The starting design is a 70-residue minibinder whose two helices lie along a largely helical surface of CbpM, a chaperone modulator from Aureivirga.

Target sequence: MMEDKLFTIEKICKIYKIKPDFVNELIEFELITIVSIEKTDYVDVESFSDLEKMIRLHNDLGINVQGIDAILHLQRKHRELRKKINRLEAKLRLYE

Starting design: SDEEAEEELREMLEEIREVSEEWSEALEEIFDGSGDEKSFRKLIKLFKKLVRLVERMEKKMKKLEKKKKN

Predicted structure:
Amino acid sequence: MMEDKLFTIEKICKIYKIKPDFVNELIEFELITIVSIEKTDYVDVESFSDLEKMIRLHNDLGINVQGIDAILHLQRKHRELRKKINRLEAKLRLYE
Amino acid sequence: SDEEAEEELREMLEEIREVSEEWSEALEEIFDGSGDEKSFRKLIKLFKKLVRLVERMEKKMKKLEKKKKN
Repeated sequence: MMEDKLFTIEKICKIYKIKPDFVNELIEFELITIVSIEKTDYVDVESFSDLEKMIRLHNDLGINVQGIDAILHLQRKHRELRKKINRLEAKLRLYE
Repeated sequence: SDEEAEEELREMLEEIREVSEEWSEALEEIFDGSGDEKSFRKLIKLFKKLVRLVERMEKKMKKLEKKKKN
């Protein structure tokens, strides 16, 4: 029942062939969110798209968790900057 | 002069959108696993350029807005 939407950290490590230390670092940096139910920690399946990206950065490019955090932070900053760009474009269109 | 400023702003906006798209493409290369250390450096370089371009456009927009009020 819970297995459809929630995965234990142990199961995640087996599926993706990663070490628990890596997952624990991701949690520490708040890059993934856990749900604690009756003293067991689970990862929500909605986090898997981001988790898979982070695993690829780590395994394929050798980027540590600090570097992953920086990349994702930069992505959030870029998203905010695009909002500002859209506002500037809207203001400029008033002169058309 | 206001017409020239408006055209320069439109050209700045076009460059900003091009750099923003280049940034997104560089990020996709990193997420696809086809990147390397150069891809990461490119991502940072493009972002710094984008910030500078947006700041310059903001400045110029504020000057234009002040002129139009007068």

The binder's first helix runs from the target's Tyr95, past Ile85 and His78, to where its Phe31 nestles among the target's Lys53, Leu57, Ile71 and Leu72. The second helix returns alongside, covering the target's Leu74, Leu81 and Leu88. All structures and outcomes here are computed, with no experiment behind them. Each round alters the binder and is compared with the baseline, the best design so far.

What happens if we change Leu50 to Phe and Glu58 to Arg? Leu50 rests on the target's Leu81, while Glu58 lies against Leu88 and forms a salt bridge with Lys84. The pair is predicted to be neutral. Phe50 adds contact with the target's His78, but Arg58 loses the bridge, so the effects may cancel.

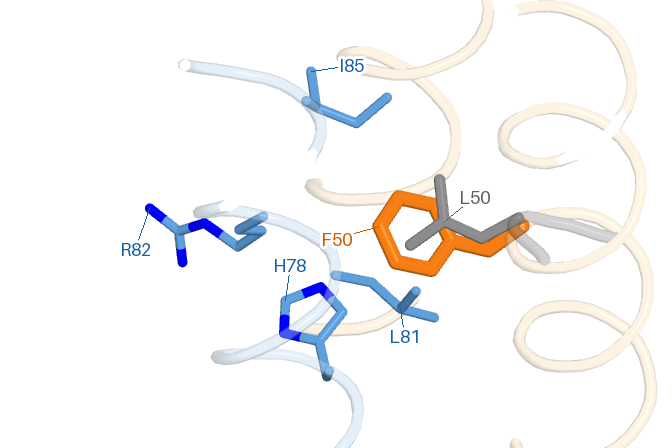
Leu50 to Phe near His78, Leu81, Arg82 and Ile85, with the old side chain gray, the new one orange and target residues blue. Here and below, any dashes link polar atoms that lie close in one sampled model; only those that persist from model to model count as bonds in the text.

How about Arg10 to Gln with Leu64 to Phe? The old residues touch the target's Leu92 and Tyr95, respectively. Predicted affinity stays about level. Both contacts survive and Gln10 hydrogen-bonds to the target's Glu96, but the binder's Glu6 leaves Tyr95.

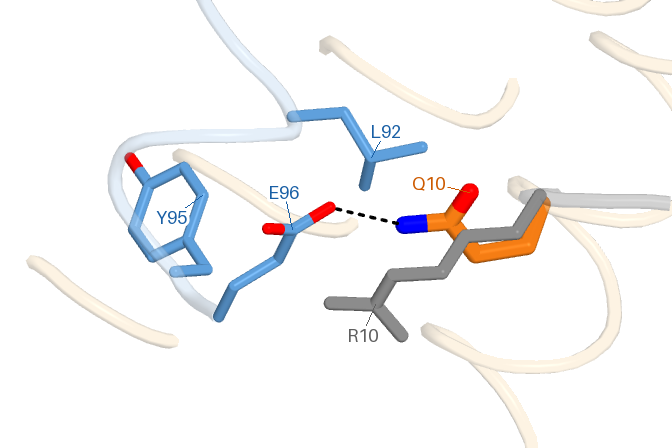
Arg10 to Gln beside the target's Leu92, Tyr95 and Glu96.

Suppose Leu64 to Phe comes with Glu6 to Leu instead, where both originals lean on the target's Tyr95? The modelled interaction is essentially unchanged. Both new side chains still meet Tyr95, which seems to gain little from more hydrophobic neighbours.

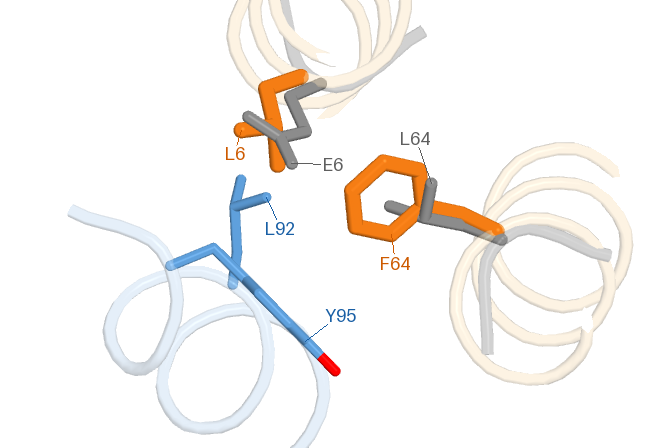
Glu6 to Leu and Leu64 to Phe around the target's Leu92 and Tyr95.

What do Ser20 to Tyr and Ser24 to Thr do? Ser20 hydrogen-bonds to the target's His78, which Ser24 only grazes. Predicted affinity decreases. Both replacements hydrogen-bond to His78, and Tyr20 also reaches Arg82 and Ile85. However, the binder's Phe47 loses His78, and its Trp23 and Leu27 lose Gln75. The added bulk may disturb the surrounding packing.

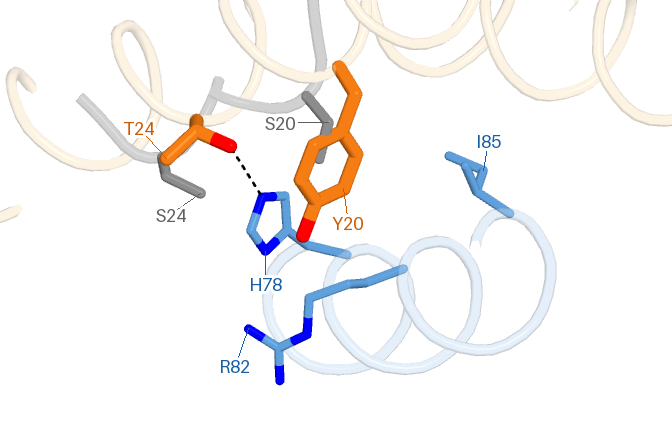
Ser20 to Tyr and Ser24 to Thr near the target's His78, Arg82 and Ile85.

What follows from Ile30 to Val and Leu43 to Tyr? Ile30 brushes the target's Leu57 and Leu61, and Leu43 brushes Leu74. The result is a large predicted loss. Val30 remains marginal, while Tyr43 settles on Leu74 and the binder's Trp23 loses it. Crowding by the new ring or the shorter reach of valine could be responsible.

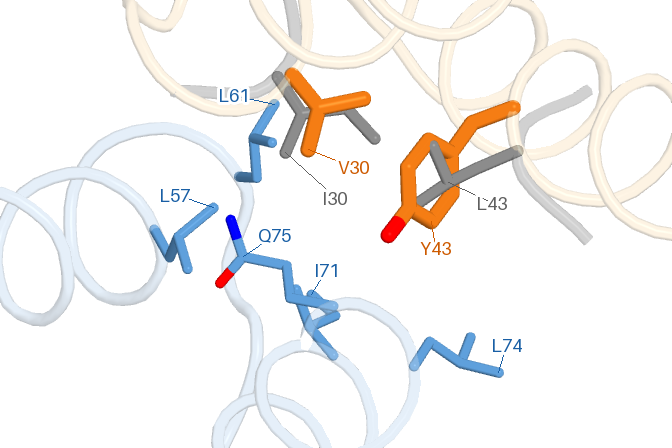
Leu43 to Tyr and Ile30 to Val with the target's Leu57, Leu61, Ile71, Leu74 and Gln75.

Now, what of Val54 to Ile and Met57 to Phe? Val54 sits against the target's Leu81, Lys84 and Ile85, and Met57 against Leu88. There is no clear predicted change. Ile54 keeps Leu81 and Ile85, and Phe57 keeps Leu88, suggesting that this stretch accepts hydrophobic groups of several sizes.

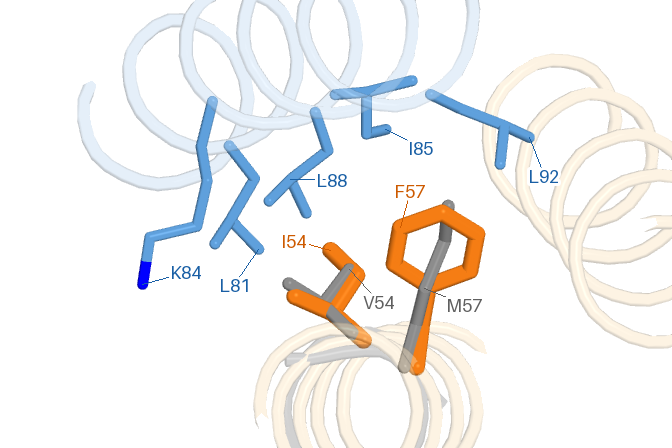
Val54 to Ile and Met57 to Phe along the target's Leu81, Lys84, Ile85, Leu88 and Leu92.

Where do Trp23 to Phe and Ile30 to Leu take us? Trp23 covers the target's Leu74, Gln75 and His78, while Ile30 skims Leu57 and Leu61. Predicted affinity increases, and this design becomes the baseline. Phe23 keeps Leu74 and His78 but gives up Gln75, and Leu30 adds a faint touch on Ile71. The smaller ring may fit more easily, or leucine, unbranched at its beta carbon, may suit the helix better.

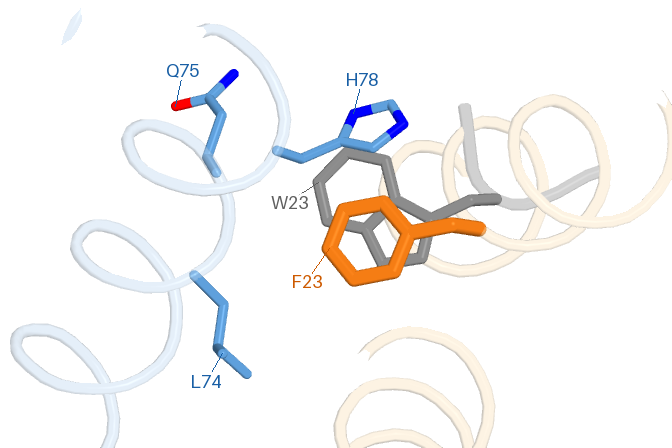
Trp23 to Phe against the target's Leu74, Gln75 and His78.

What if we then change Leu13 to Ala and Leu30 to Met? Leu13 lies on the target's Glu89, and Leu30 lightly touches Leu57, Leu61 and Ile71. The modelled interaction gets stronger, so both replacements join the baseline. Ala13 makes little contact, whereas Met30 packs properly against Leu57 and Leu61. Its long, flexible, nonpolar chain plausibly fills this hydrophobic patch, although Ala13 may share the credit.

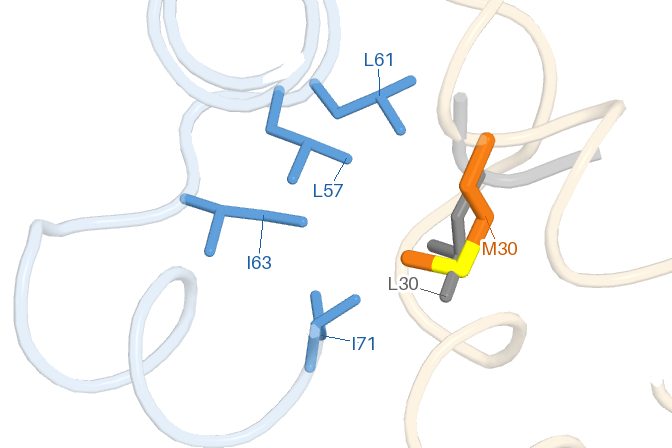
Leu30 to Met among the target's Leu57, Leu61, Ile63 and Ile71.

What comes of Glu37 to Pro in the loop and Arg41 to Ile in the second helix? Neither original has a lasting contact with the target. Predicted affinity holds steady. The new residues also stay clear of it, which probably explains the indifference.

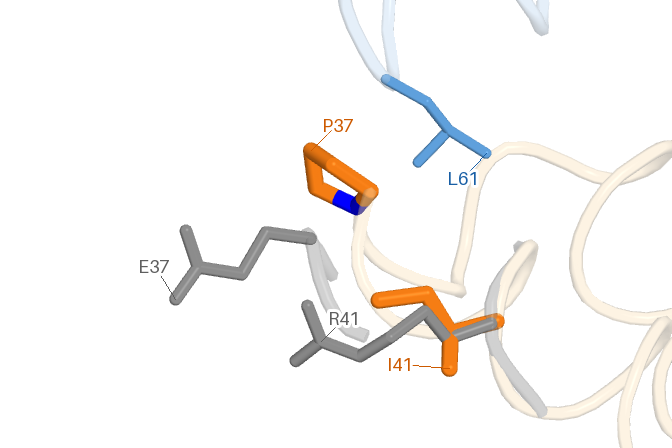
Glu37 to Pro and Arg41 to Ile, with the target's Leu61.

How does Phe40 to Leu fare alongside Leu64 to Phe? Phe40 meets the target's Ile71, and Leu64 meets Tyr95. The combination is predicted to be neutral. Both contacts persist, so position 40 apparently needs no ring, though the binder's Glu65 loses a salt bridge with the target's Lys91.

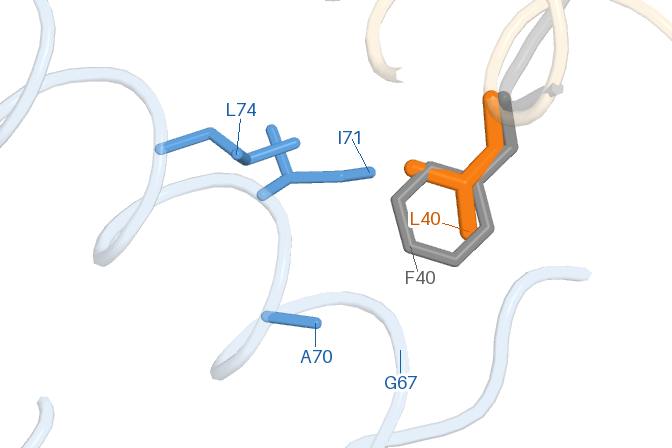
Phe40 to Leu near the target's Gly67, Ala70, Ile71 and Leu74.

And Ala13 to Met with Glu37 to Pro? Ala13 just grazes the target's Glu89 and Leu92, and Glu37 has no steady partner. Predicted affinity hardly moves. Met13 reaches Ile85, Leu88 and Glu89, but the binder's Met57 loses Leu88 and its Phe31 loses Ile71. The new packing may simply substitute for the old.

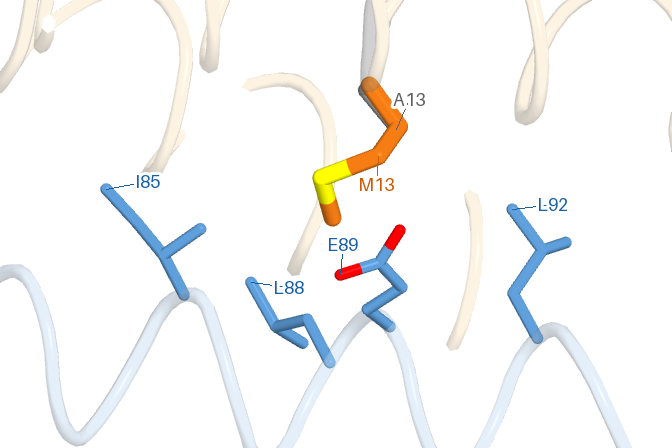
Ala13 to Met facing the target's Ile85, Leu88, Glu89 and Leu92.

What would you expect from Gly33 to Tyr and Leu64 to Ile? Gly33, in the loop, is at the fringe of the target's Arg56, Asp60 and Leu61, and Leu64 rests on Tyr95. The modelled interaction gets much weaker. Tyr33 gains Asp60 and Leu61, and Ile64 keeps Tyr95, but the binder's Met30 loses Leu57 and its Lys68 loses Tyr95. The loop may need glycine's backbone freedom. Since phenylalanine is tolerated at 64, any cost there might come from isoleucine's beta branch.

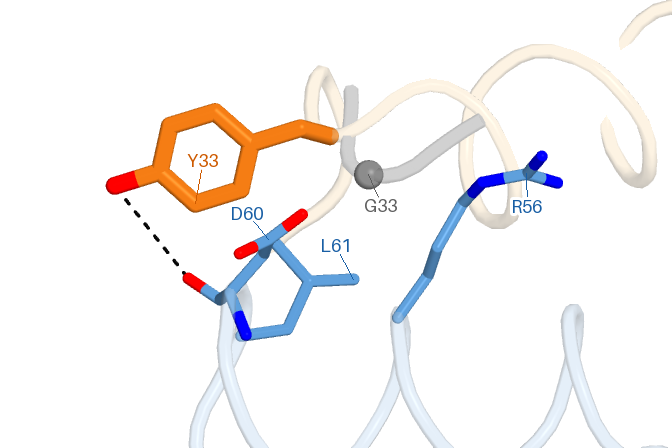
Gly33 to Tyr beside the target's Arg56, Asp60 and Leu61.

What is the effect of Leu50 to Pro with Glu58 to Asp? Leu50 contacts the target's Leu81, while Glu58 touches Leu88 and pairs with Lys84. This round is predicted to be deleterious. All those contacts remain, so they do not explain the result. Proline lacks the amide hydrogen needed within a helix and may strain the binder, and aspartate is also a poorer helix former than glutamate.

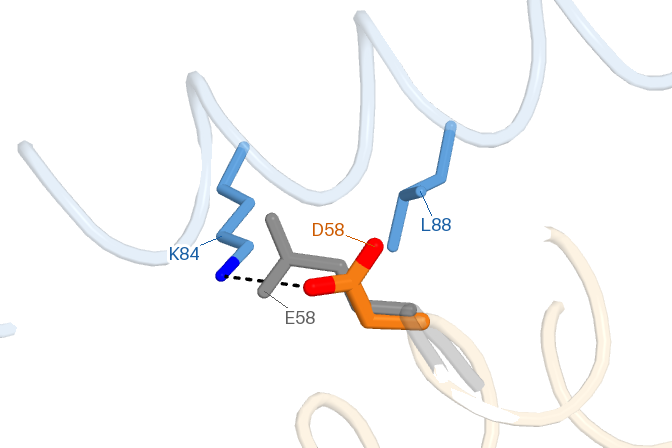
Glu58 to Asp next to the target's Lys84 and Leu88.

How do Ser24 to Ile and Met30 to Gln compare? Ser24 skims the target's His78 and Arg82, and Met30 presses on Leu57 and Leu61. Predicted affinity decreases sharply. Ile24 packs against His78, while Gln30 only brushes the leucines. A polar amide is probably a poor partner for them, and this is also the second predicted loss involving a beta-branched residue at 24.

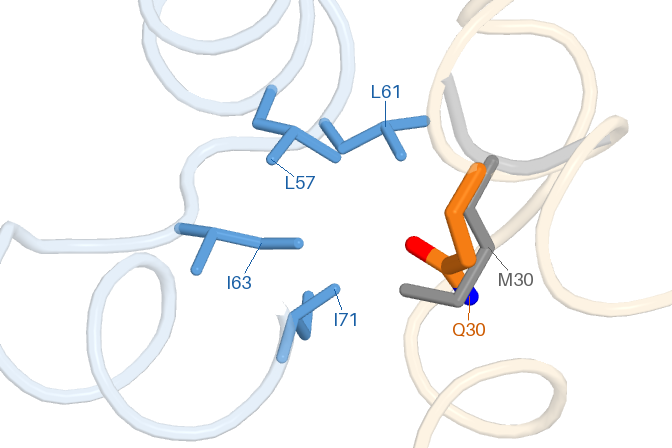
Met30 to Gln among the target's Leu57, Leu61, Ile63 and Ile71.

What about Leu27 to Met and Leu43 to Val? Leu27 lies against the target's Gln75, and Leu43 faintly touches Ile71 and Leu74. The modelled interaction gets weaker. Met27 adds Ile71, Val43 merely grazes Leu74, and the binder's Met30 slips off Leu57. That shift may matter, or position 43 may need leucine's shape, since both a larger and a smaller residue there accompany predicted losses.

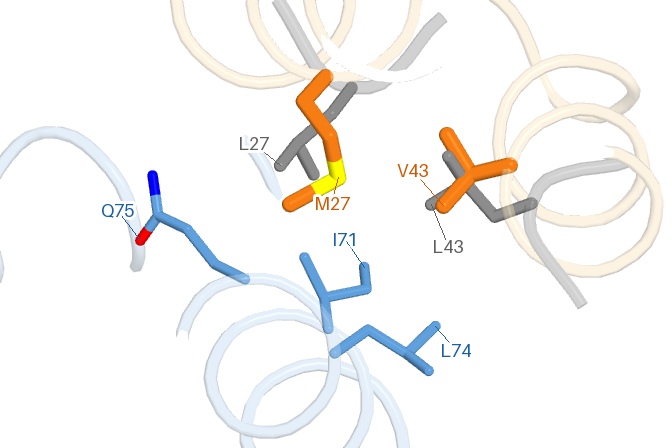
Leu27 to Met and Leu43 to Val near the target's Ile71, Leu74 and Gln75.

What happens with Phe23 to Asn and Phe31 to Tyr? Phe23 covers the target's Leu74 and His78. Phe31 contacts Lys53, Leu57, Ile71, Leu72 and Gln75, with a backbone hydrogen bond to Arg56. The predicted loss is large. Asn23 loses Leu74, and Tyr31 loses Leu72 while gaining a hydrogen bond to Gln75. That bond probably cannot repay the missing hydrophobic packing.

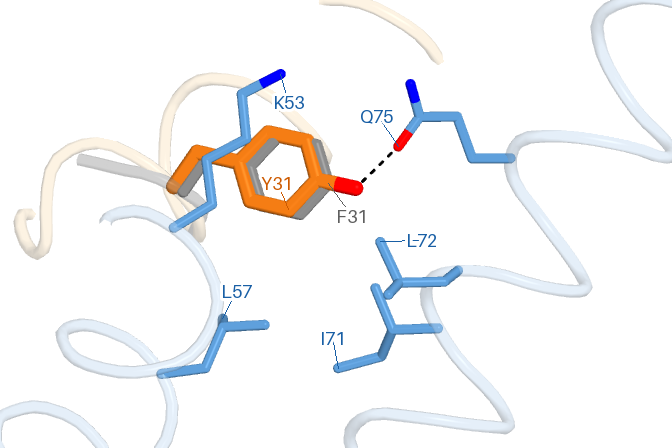
Phe31 to Tyr with the target's Lys53, Leu57, Ile71, Leu72 and Gln75.

The best design overall is therefore the baseline carrying Leu13 to Ala, Trp23 to Phe and Ile30 to Met. Its interface is confidently modelled, and its predicted affinity is far higher than at the start.

Final design: SDEEAEEELREMAEEIREVSEEFSEALEEMFDGSGDEKSFRKLIKLFKKLVRLVERMEKKMKKLEKKKKN

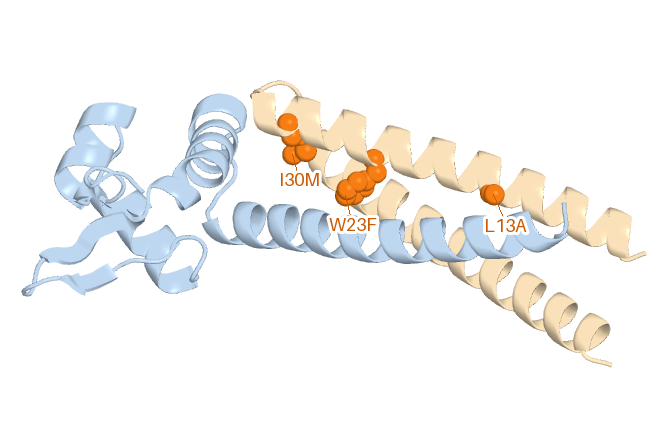
The whole final complex, with the target pale blue, the binder pale orange and side chains that differ from the start as orange spheres.

So what does this target want? The predictions favor a long, flexible, nonpolar side chain at binder position 30 for the target's Leu57 and Leu61, phenylalanine at 31 for the site around Ile71 and Leu72, and phenylalanine at 23 for Leu74 and His78. The binder's Phe47 and hydrophobic residues at 50, 54, 57 and 61 continue the packing along the target's helix to Leu92. Its Ser20 hydrogen-bonds to His78, and its Arg17, Glu58 and Glu65 form salt bridges with Glu89, Lys84 and Lys91. Positions 6, 10, 13, 37, 40 and 41 appear more forgiving.

Because the replacements come in pairs, the warnings are inferences. The predictions favor keeping small residues at 20 and 24, glycine at 33 and leucine at 27 and 43, while avoiding polar groups at 23, 30 and 31 and proline within a helix. Extra contacts alone are no guide to predicted affinity, especially when they displace a neighbour's.